# Substitutions in a minibinder against a Corynebacterium thioesterase domain-containing protein

The target is a thioesterase domain-containing protein from Corynebacterium.

Target sequence: MDHRFGSEPITSPLTDDELEGINAVNQGLANTLGIAITYVSRDRTEGYVDVTPQHHQVTGIANGGLYCSIGETLGSIAAVAYSGAGAVGMSNYTDLLGSVEDGRIDAVALPVHTGRTTHLWRVEMYHEAKLVATTNLKLMILREGR

Starting minibinder sequence: MELVEKLTVDIKTAKVKEVNGRYFAKGDDYYIEVRPDGEKFMLNVEVRRLIVRRPNGSARFYQLTEEELEEYIDSIEEAISQ

In silico complex, binder last:
């Protein structure tokens, strides 16, 4: 099955092979930070990162930029999965609600607004049961023709 | 022992209790259970979000209705009280 992610709206969850493909092409910052995608459907994207010393700021807790990057990554994938088209970030509004020193951050992206050319996605980030960050990611959907 | 302490070190006020190989921690806004096979259930009461992390490390997110939340809490409290 060729490349339905980015070509058409995802109407059934991505298979394990398709997820492996997304994580393999997630080169650059997301891969460097260890952000992994574990579920993608049209209206939901899930992923995680395991916090390590490479993520820390000088005080020994995860850098606030890590949360911004998680939000950007999951929100962008969610917009592409929903729309079937490319998406470009316009603004990333991340609230830092709790600190994380070590361990896993689990994240889920959920739709707030999925217009034809503008999307807003909310990404919730949890450490254990605690909500430690939220992102509102605004994106432009790249439409050609019409 | 050390594994159990590591599993709960991220919850500052957690009161860890073991009942029949299941490990529980709870506070005002949360419940956590770790089953013998390593599956971990993490409930945020305020937003009614249940996160279930499988032993292989993948997690799934569930939004509970108010009724489902009440049922979940009743069940886990009953298990804790044994």
């Amino acid at each position: 099955m060729d490349h339905r992610f980015g070509s058409e709206p995802i109407t059934s969850p991505l298979t394990d092979d398709e997820l492996e493909g997304i994580n393999a092409v997630n080169q650059g910052l997301a891969n460097t930070l260890g952000i992994a995608i574990t579920y993608v459907s049209r209206d939901r994207t899930e992923g995680y990162v395991d916090v390590t010393p490479q993520h820390h700021q000088v005080t020994g807790i995860a850098n606030g930029g890590l949360y911004c990057s998680i939000g950007e990554t999951l929100g962008s994938i969610a917009a592409v999965a929903y729309s079937g088209a490319g998406a470009v970030g316009m603004s990333n509004y991340t609230d830092l609600l709790g600190s994380v020193e070590d361990g896993r951050i689990d994240a889920v992206a959920l739709p707030v607004h999925t217009g034809r050319t503008t999307h807003l996605w909310r990404v919730e980030m949890y450490h254990e049961a605690k909500l430690v960050a939220t992102t509102n990611l605004k994106l432009m959907i790249l439409r050609e023709g019409r | 022992m050390e594994l159990v302490e590591k599993l709960t070190v991220d919850i500052k006020t957690a009161k860890v209790k073991e009942v029949n190989g299941r490990y529980f921690a709870k506070g005002d806004d949360y419940y956590i259970e770790v089953r013998p096979d390593g599956e971990k259930f993490m409930l945020n009461v305020e937003v009614r979000r249940l996160i279930v992390r499988r032993p292989n490390g993948s997690a799934r997110f569930y939004q509970l209705t108010e009724e489902e939340l009440e049922e979940y809490i009743d069940s886990i409290e009953e298990a804790i009280s044994q």

All structures and binding effects described here are computed predictions, and none has been measured in an experiment.

(1) With L43I and F61I, predicted affinity falls, and the starting design remains the incumbent. Binder Phe61, on strand 6, lies against target Glu46, Asp106, Ala107, Val108 and Tyr126, whereas binder Leu43 only grazes target Ala129. The candidate has no reliable bound structure. Isoleucine probably cannot cover the same surface as the phenyl ring, although the two substitutions are not separated.

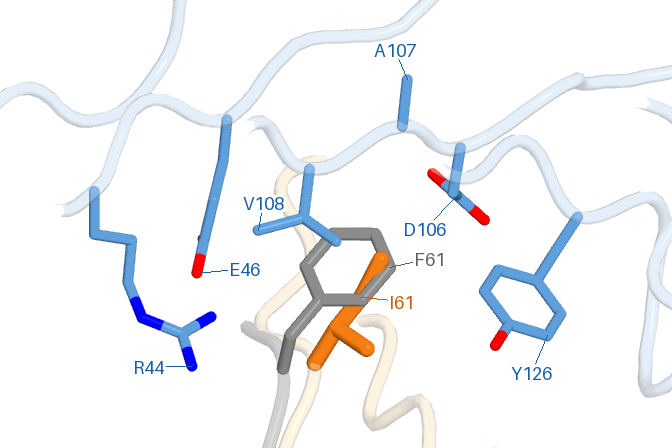
F61I near target Glu46, Asp106, Val108 and Tyr126, with the old side chain in gray, the new one in orange and target residues in blue. The close-ups each come from a single predicted structure, whose polar contacts are dashed; some don't hold up in repeat predictions, and the text doesn't count them.

(2) The pair M42E and R53Q is predicted to be strongly deleterious. In the incumbent, Met42 rests on target Glu128 and Ala129, and Arg53 forms a salt bridge with target Asp106 while lying along target Arg104. The candidate cannot be placed with confidence. Likely causes are the new carboxylate beside target Glu128 and the loss of the positive partner for target Asp106.

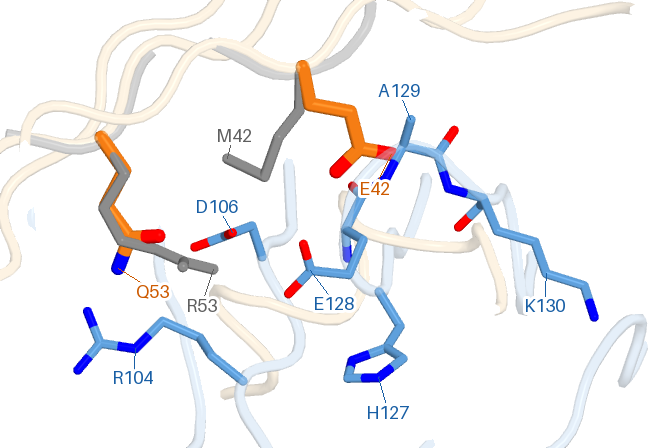
M42E and R53Q, laid onto the incumbent's pose, with target Arg104, Asp106, Glu128 and Ala129.

(3) Combining V9P, R49V and A59S reduces predicted binding. Binder Val49 keeps the contact with target Tyr126 but gives up the arginine's salt bridge to target Glu124, while binder Ser59 adds a hydrogen bond to target Asp106. Binder position 9 has no stable contact in either form, but in the same loop Asp10 leaves target His127 and Thr8 meets target His127 and Glu128. The lost salt bridge may outweigh the gains.

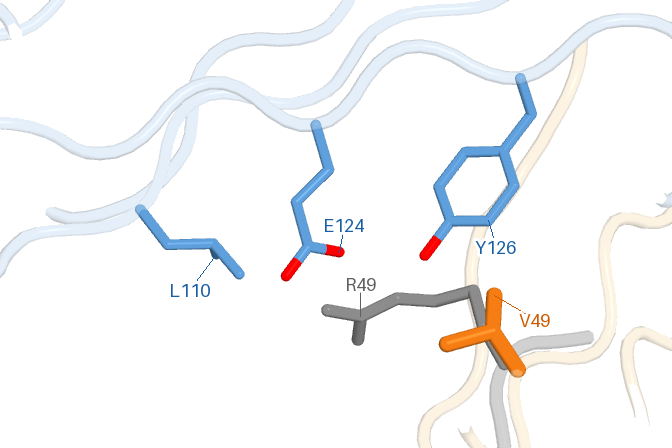
R49V with target Leu110, Glu124 and Tyr126.

(4) With K6H, V47R and A59S, predicted affinity rises, and this candidate becomes the incumbent. Binder Val47 touches only target Tyr126; arginine in this loop keeps that contact, reaches target Leu131 and pairs with target Glu124, despite the nearby target Arg122. Binder Ser59 again hydrogen-bonds to target Asp106, position 6 stays out of the interface, and binder Asp10 loses target His127. The added interactions with the target's carboxylates plausibly explain the gain, but no substitution is tested alone.

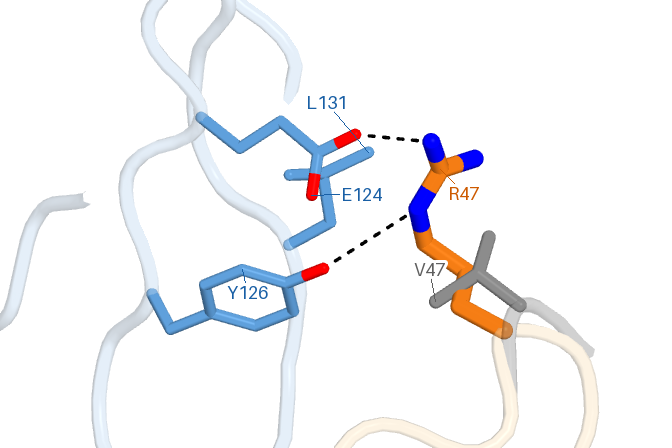
V47R with target Glu124, Tyr126 and Leu131.

(5) D10H together with R60L is predicted to impair binding severely. The incumbent's Asp10 has no persistent contact, but its Arg60 lies against target Tyr39 and forms a salt bridge with target Glu46. No dependable complex is obtained. Leucine cannot replace that charge pairing, which makes R60L the more likely cause.

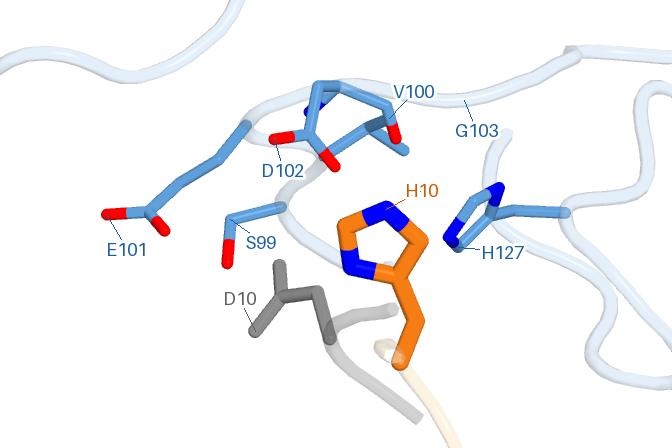
D10H, laid onto the incumbent's pose, with target Glu101, Asp102, Gly103 and His127.

(6) For R47A with R49E, predicted affinity decreases sharply. Both binder arginines pair with target Glu124 and contact target Tyr126 in the incumbent. The candidate is modelled in a different orientation, with Ala47 making no stable contact and Glu49 pairing with target Lys138. Removing both positive charges and adding a negative one probably makes the original position beside target Glu124 unfavorable.

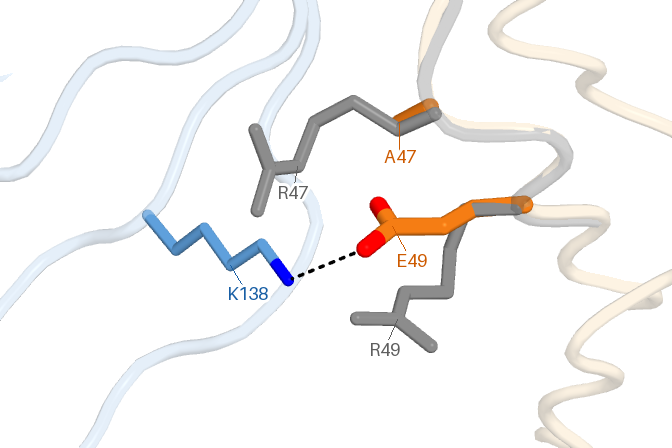
R49E and R47A, with the old binder laid onto the new pose and target Lys138 drawn.

(7) The set R47P, R49A and R53L greatly reduces predicted binding. It removes the binder arginines that pair with target Glu124 and Asp106, and no reliable binding mode remains. Proline may also distort its loop. Since no negative charge is introduced, the result suggests that this acidic surface needs positive partners, and that avoiding repulsion is not enough.

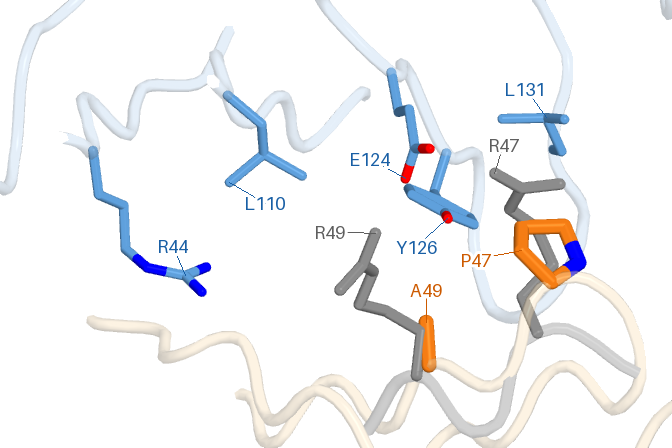
R47P and R49A with target Arg44, Glu124, Tyr126 and Leu131.

(8) When K40E accompanies L43F, predicted affinity falls steeply. Binder Lys40, on strand 4, forms a salt bridge with target Glu128; glutamate there makes no lasting contact and may be repelled. Binder Phe43, like the leucine, only brushes target Ala129. Elsewhere, binder Val9 gains a backbone hydrogen bond to target Glu128, and binder Arg60 loses its packing against target Glu46.

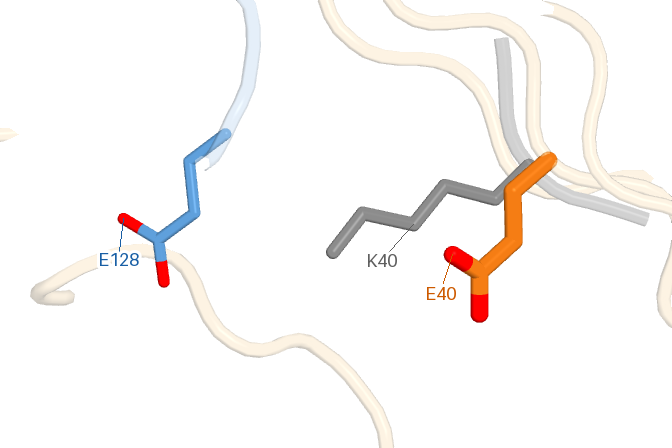
K40E with target Glu128.

(9) K40L and L43S are together predicted to be deleterious. The salt bridge to target Glu128 is again lost, although binder Thr8 gains hydrogen bonds with target His127 and Glu128. Binder Ser43 remains marginal to the interface. The loss is smaller than in candidate 8, consistent with a preference at binder position 40 for positive over neutral over negative, though the differing residues at 43 may contribute.

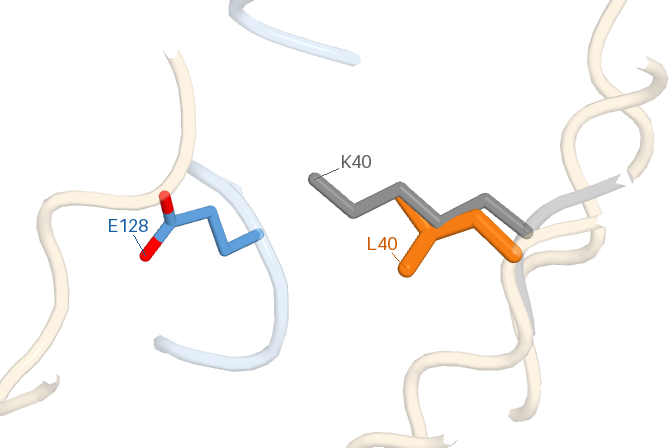
K40L with target Glu128.

(10) With R49T and S59Y, predicted binding is much reduced. The incumbent's Arg49 pairs with target Glu124 and lies on target Tyr126, and its Ser59 hydrogen-bonds to target Asp106. The candidate's placement is uncertain, so the cause can only be inferred: threonine lacks arginine's reach and charge, and tyrosine may be too large for the space that serine occupies.

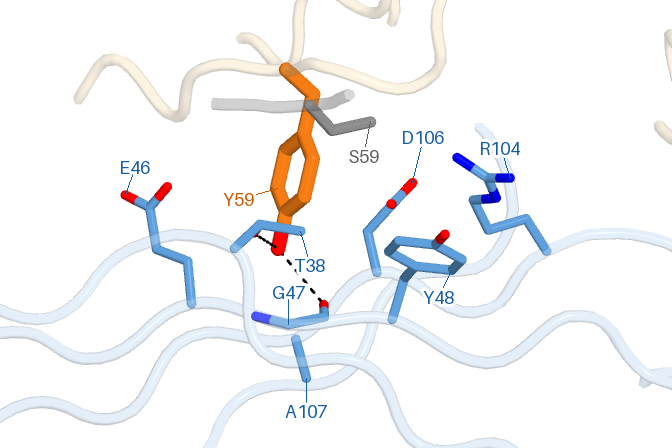
S59Y with target Thr38, Glu46, Arg104 and Asp106.

(11) E33M with S58I is predicted to improve binding, and both substitutions pass into the incumbent. Binder Ile58 reaches target Thr38, whereas serine has no stable contact; binder position 33 stays outside the interface. Nonpolar contact with the threonine is a plausible source of the gain. In addition, binder Arg49 is no longer close to the like charge of target Arg44, and binder Arg47 loses its contact with target Leu131.

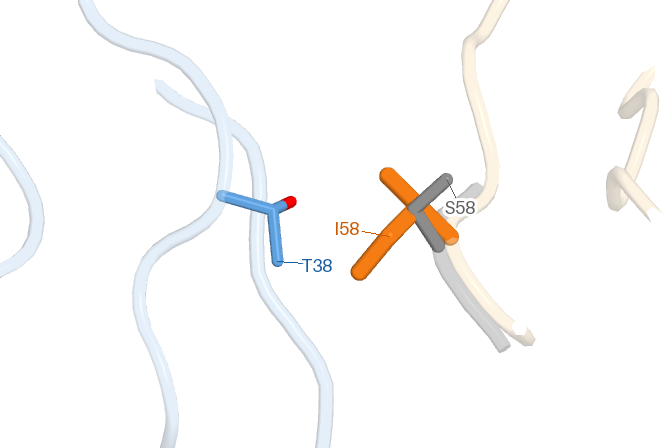
S58I with target Thr38.

(12) On adding T8P and Q63E, predicted affinity increases, making this candidate the incumbent. Binder Gln63 has no regular partner, but Glu63 forms a salt bridge with target Arg44. Binder Pro8 gives up the threonine's contacts with target His127 and Glu128, while binder Asp10 settles against target Glu128 with a backbone hydrogen bond, despite their like charges. The new charge pair, the rearranged loop or both may be responsible.

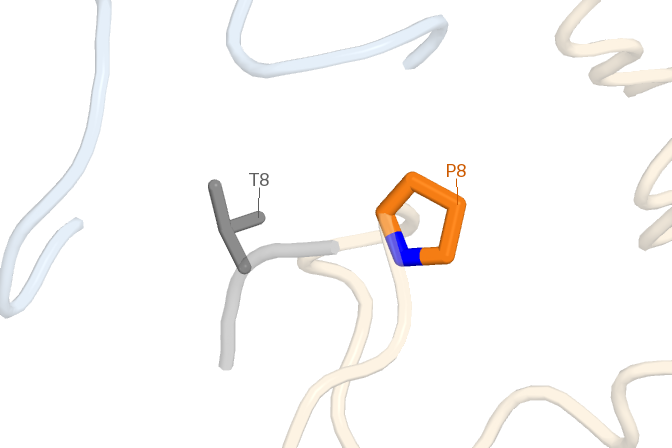
T8P, with the old binder laid onto the new pose and no target residue near enough to draw.

(13) M42L combined with the reversion S59A is predicted to be highly deleterious. Binder Leu42 retains methionine's contacts with target Glu128 and Ala129, but binder Ala59 cannot hydrogen-bond to target Asp106. Binder Asp10 also loses its packing against target His127 and its backbone hydrogen bond to target Glu128. The missing hydroxyl may matter, and branched leucine may fit this target loop less well than flexible methionine.

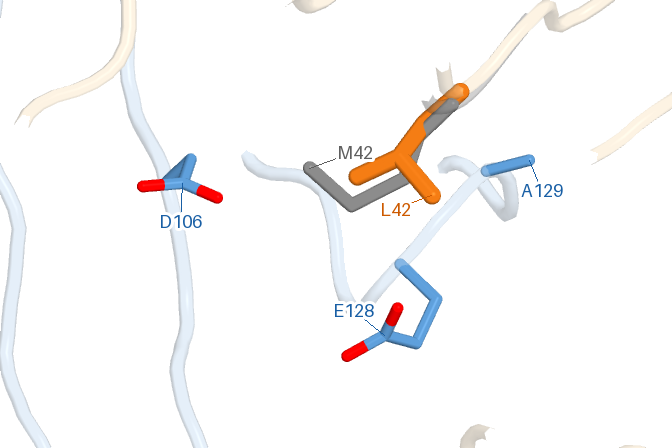
M42L with target Asp106, Glu128 and Ala129.

(14) I51Q and E63D lower predicted affinity. Binder Gln51 hydrogen-bonds to target Asp106 but lacks isoleucine's contact with target Tyr126. Binder Asp63 preserves the salt bridge to target Arg44, to which binder Phe61 adds a backbone hydrogen bond, while binder Asp10 loses contacts with target His127 and Glu128. The new polar bonds apparently do not compensate for the lost packing and the looser loop.

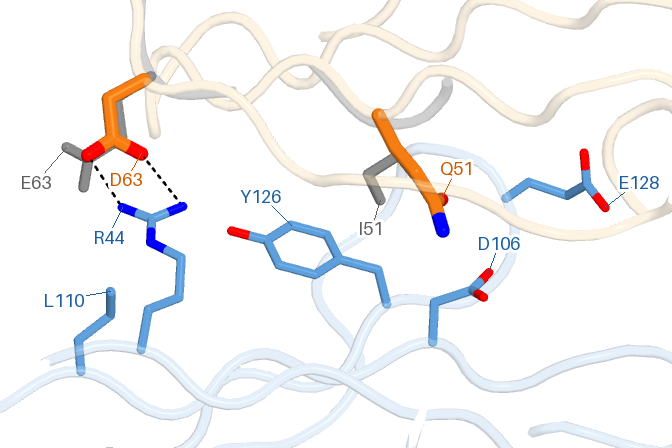
I51Q and E63D with target Arg44, Asp106 and Tyr126.

(15) For I58Q plus F61W, predicted binding is sharply reduced. Binder Gln58 loses the contact with target Thr38. Binder Trp61 covers the same target residues as phenylalanine but lacks its backbone hydrogen bond to target Glu46. Binder Asp10 withdraws from target Glu128, although binder Pro8 now touches that residue and binder Arg49 hydrogen-bonds to target Tyr126. The larger ring may shift strand 6, an effect that cannot be separated from the loss of Ile58.

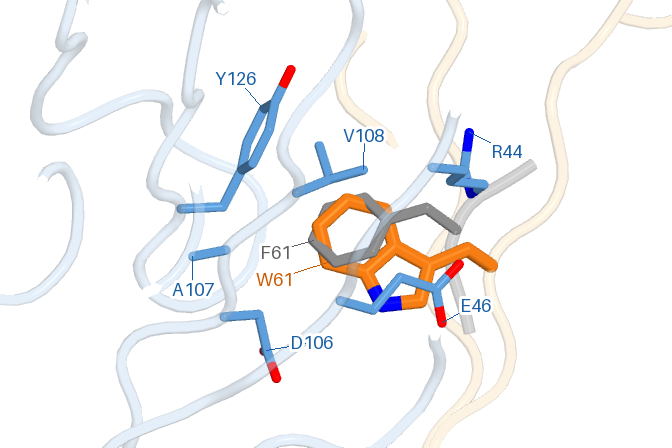
F61W with target Glu46, Asp106, Ala107, Val108 and Tyr126.

(16) V9P and E63P are predicted to impair binding strongly. Binder Pro63 cannot form the salt bridge to target Arg44, and proline generally suits a strand poorly. Binder Pro9 loses valine's faint contact with target Glu128, and its neighbor Asp10 loses interactions with target His127 and Glu128. Both the missing charge and the constrained backbone may contribute.

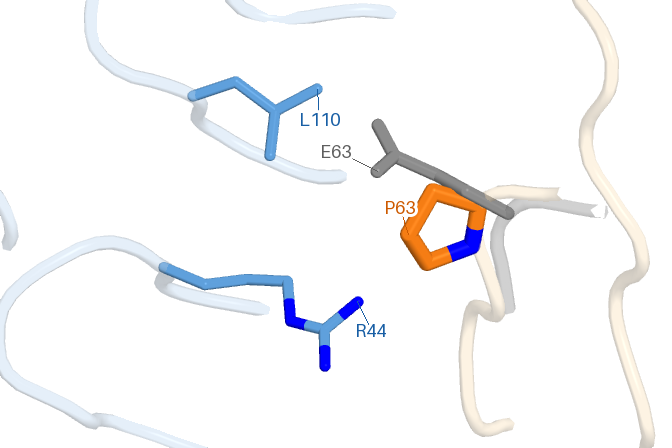
E63P with target Arg44 and Leu110.

(17) With I58S and F61I, predicted affinity falls by a large margin. Binder Ile61 makes backbone hydrogen bonds to target Arg44 and Glu46, but no longer packs against target Glu46 or Tyr126. Binder Ser58 leaves target Thr38, and binder Asp10 and Ile11 lose packing with target His127 and Lys130, respectively. A new hydrogen bond from binder Ser59 to target Arg104 seems insufficient to offset the smaller contact surface.

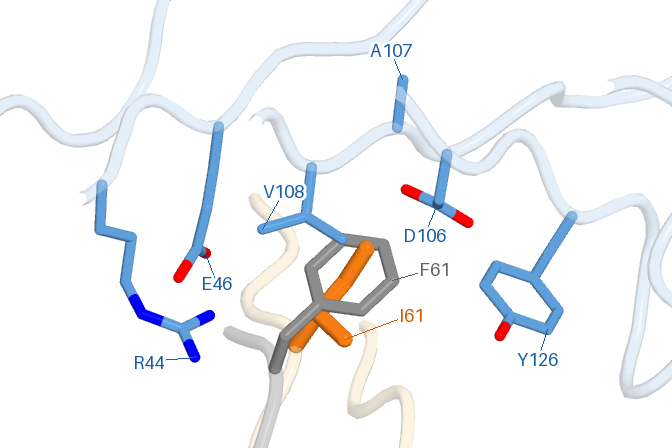
F61I with target Arg44, Glu46, Asp106, Val108 and Tyr126.

(18) I32M paired with F61V greatly decreases predicted affinity. Binder Val61 also makes backbone hydrogen bonds to target Arg44 and Glu46, but its packing shrinks to target Val108 alone. Binder Met32 trades isoleucine's contact with target Ala129 for a glancing one with target Glu128, and binder Asp10 and Ile11 lose contacts with the same target loop. Every candidate that replaces binder Phe61 fares worse, which suggests that its ring fits this site well, although each carries a second substitution.

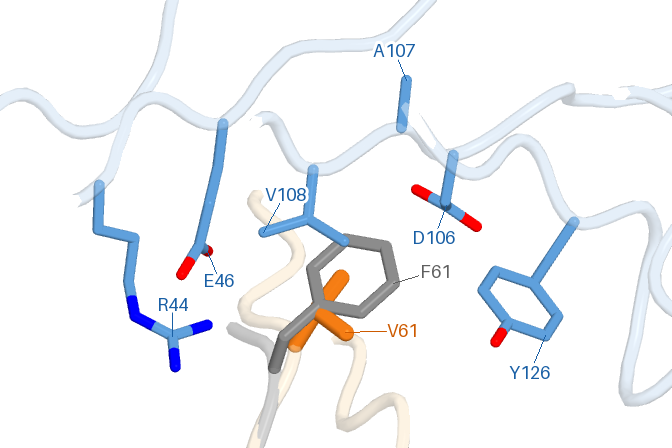
F61V with target Arg44, Glu46, Val108 and Tyr126.

The best design is candidate 12, which carries K6H, T8P, E33M, V47R, S58I, A59S and Q63E. Its predicted binding is much improved over the starting design, and its interface is modelled with confidence.

Final sequence: MELVEHLPVDIKTAKVKEVNGRYFAKGDDYYIMVRPDGEKFMLNVERRRLIVRRPNGISRFYELTEEELEEYIDSIEEAISQ

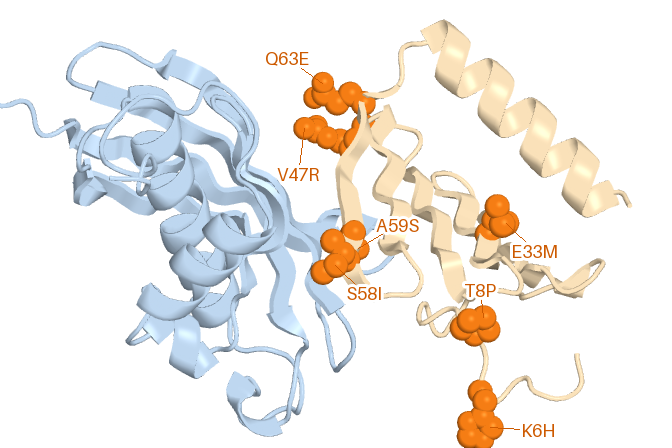
The final complex, with the target in pale blue, the binder in pale orange and the side chains that differ from the start as orange spheres.

The predictions favor a binder that matches the exposed charges on the target's strands and adjoining loop. Positive side chains are preferred at binder positions 40 (lysine, for target Glu128), 47 and 49 (arginine, for target Glu124), 53 (arginine, for target Asp106) and 60 (arginine, for target Glu46). Binder position 63 favors glutamate opposite target Arg44, and position 59 a small hydrogen-bond donor, serine, beside target Asp106.

Among these charges, the favored nonpolar residues are binder Phe61 over target Ala107, Val108 and Tyr126, binder Ile51 against target Tyr126, and binder Ile58 against target Thr38. Binder Asp10, Ile11, Tyr30, Ile32, Met42 and Asn44 together hold the target segment from Tyr126 to Lys130.

The predictions disfavor neutralizing or reversing the paired charges, making binder position 61 smaller or larger, placing polar residues at 51 or 58, and introducing a bulky ring at 59 or proline at 63. Extra hydrogen bonds do not rescue candidates that leave a target charge unpaired or give up this packing. Because every candidate combines substitutions, these preferences for individual positions remain inferences.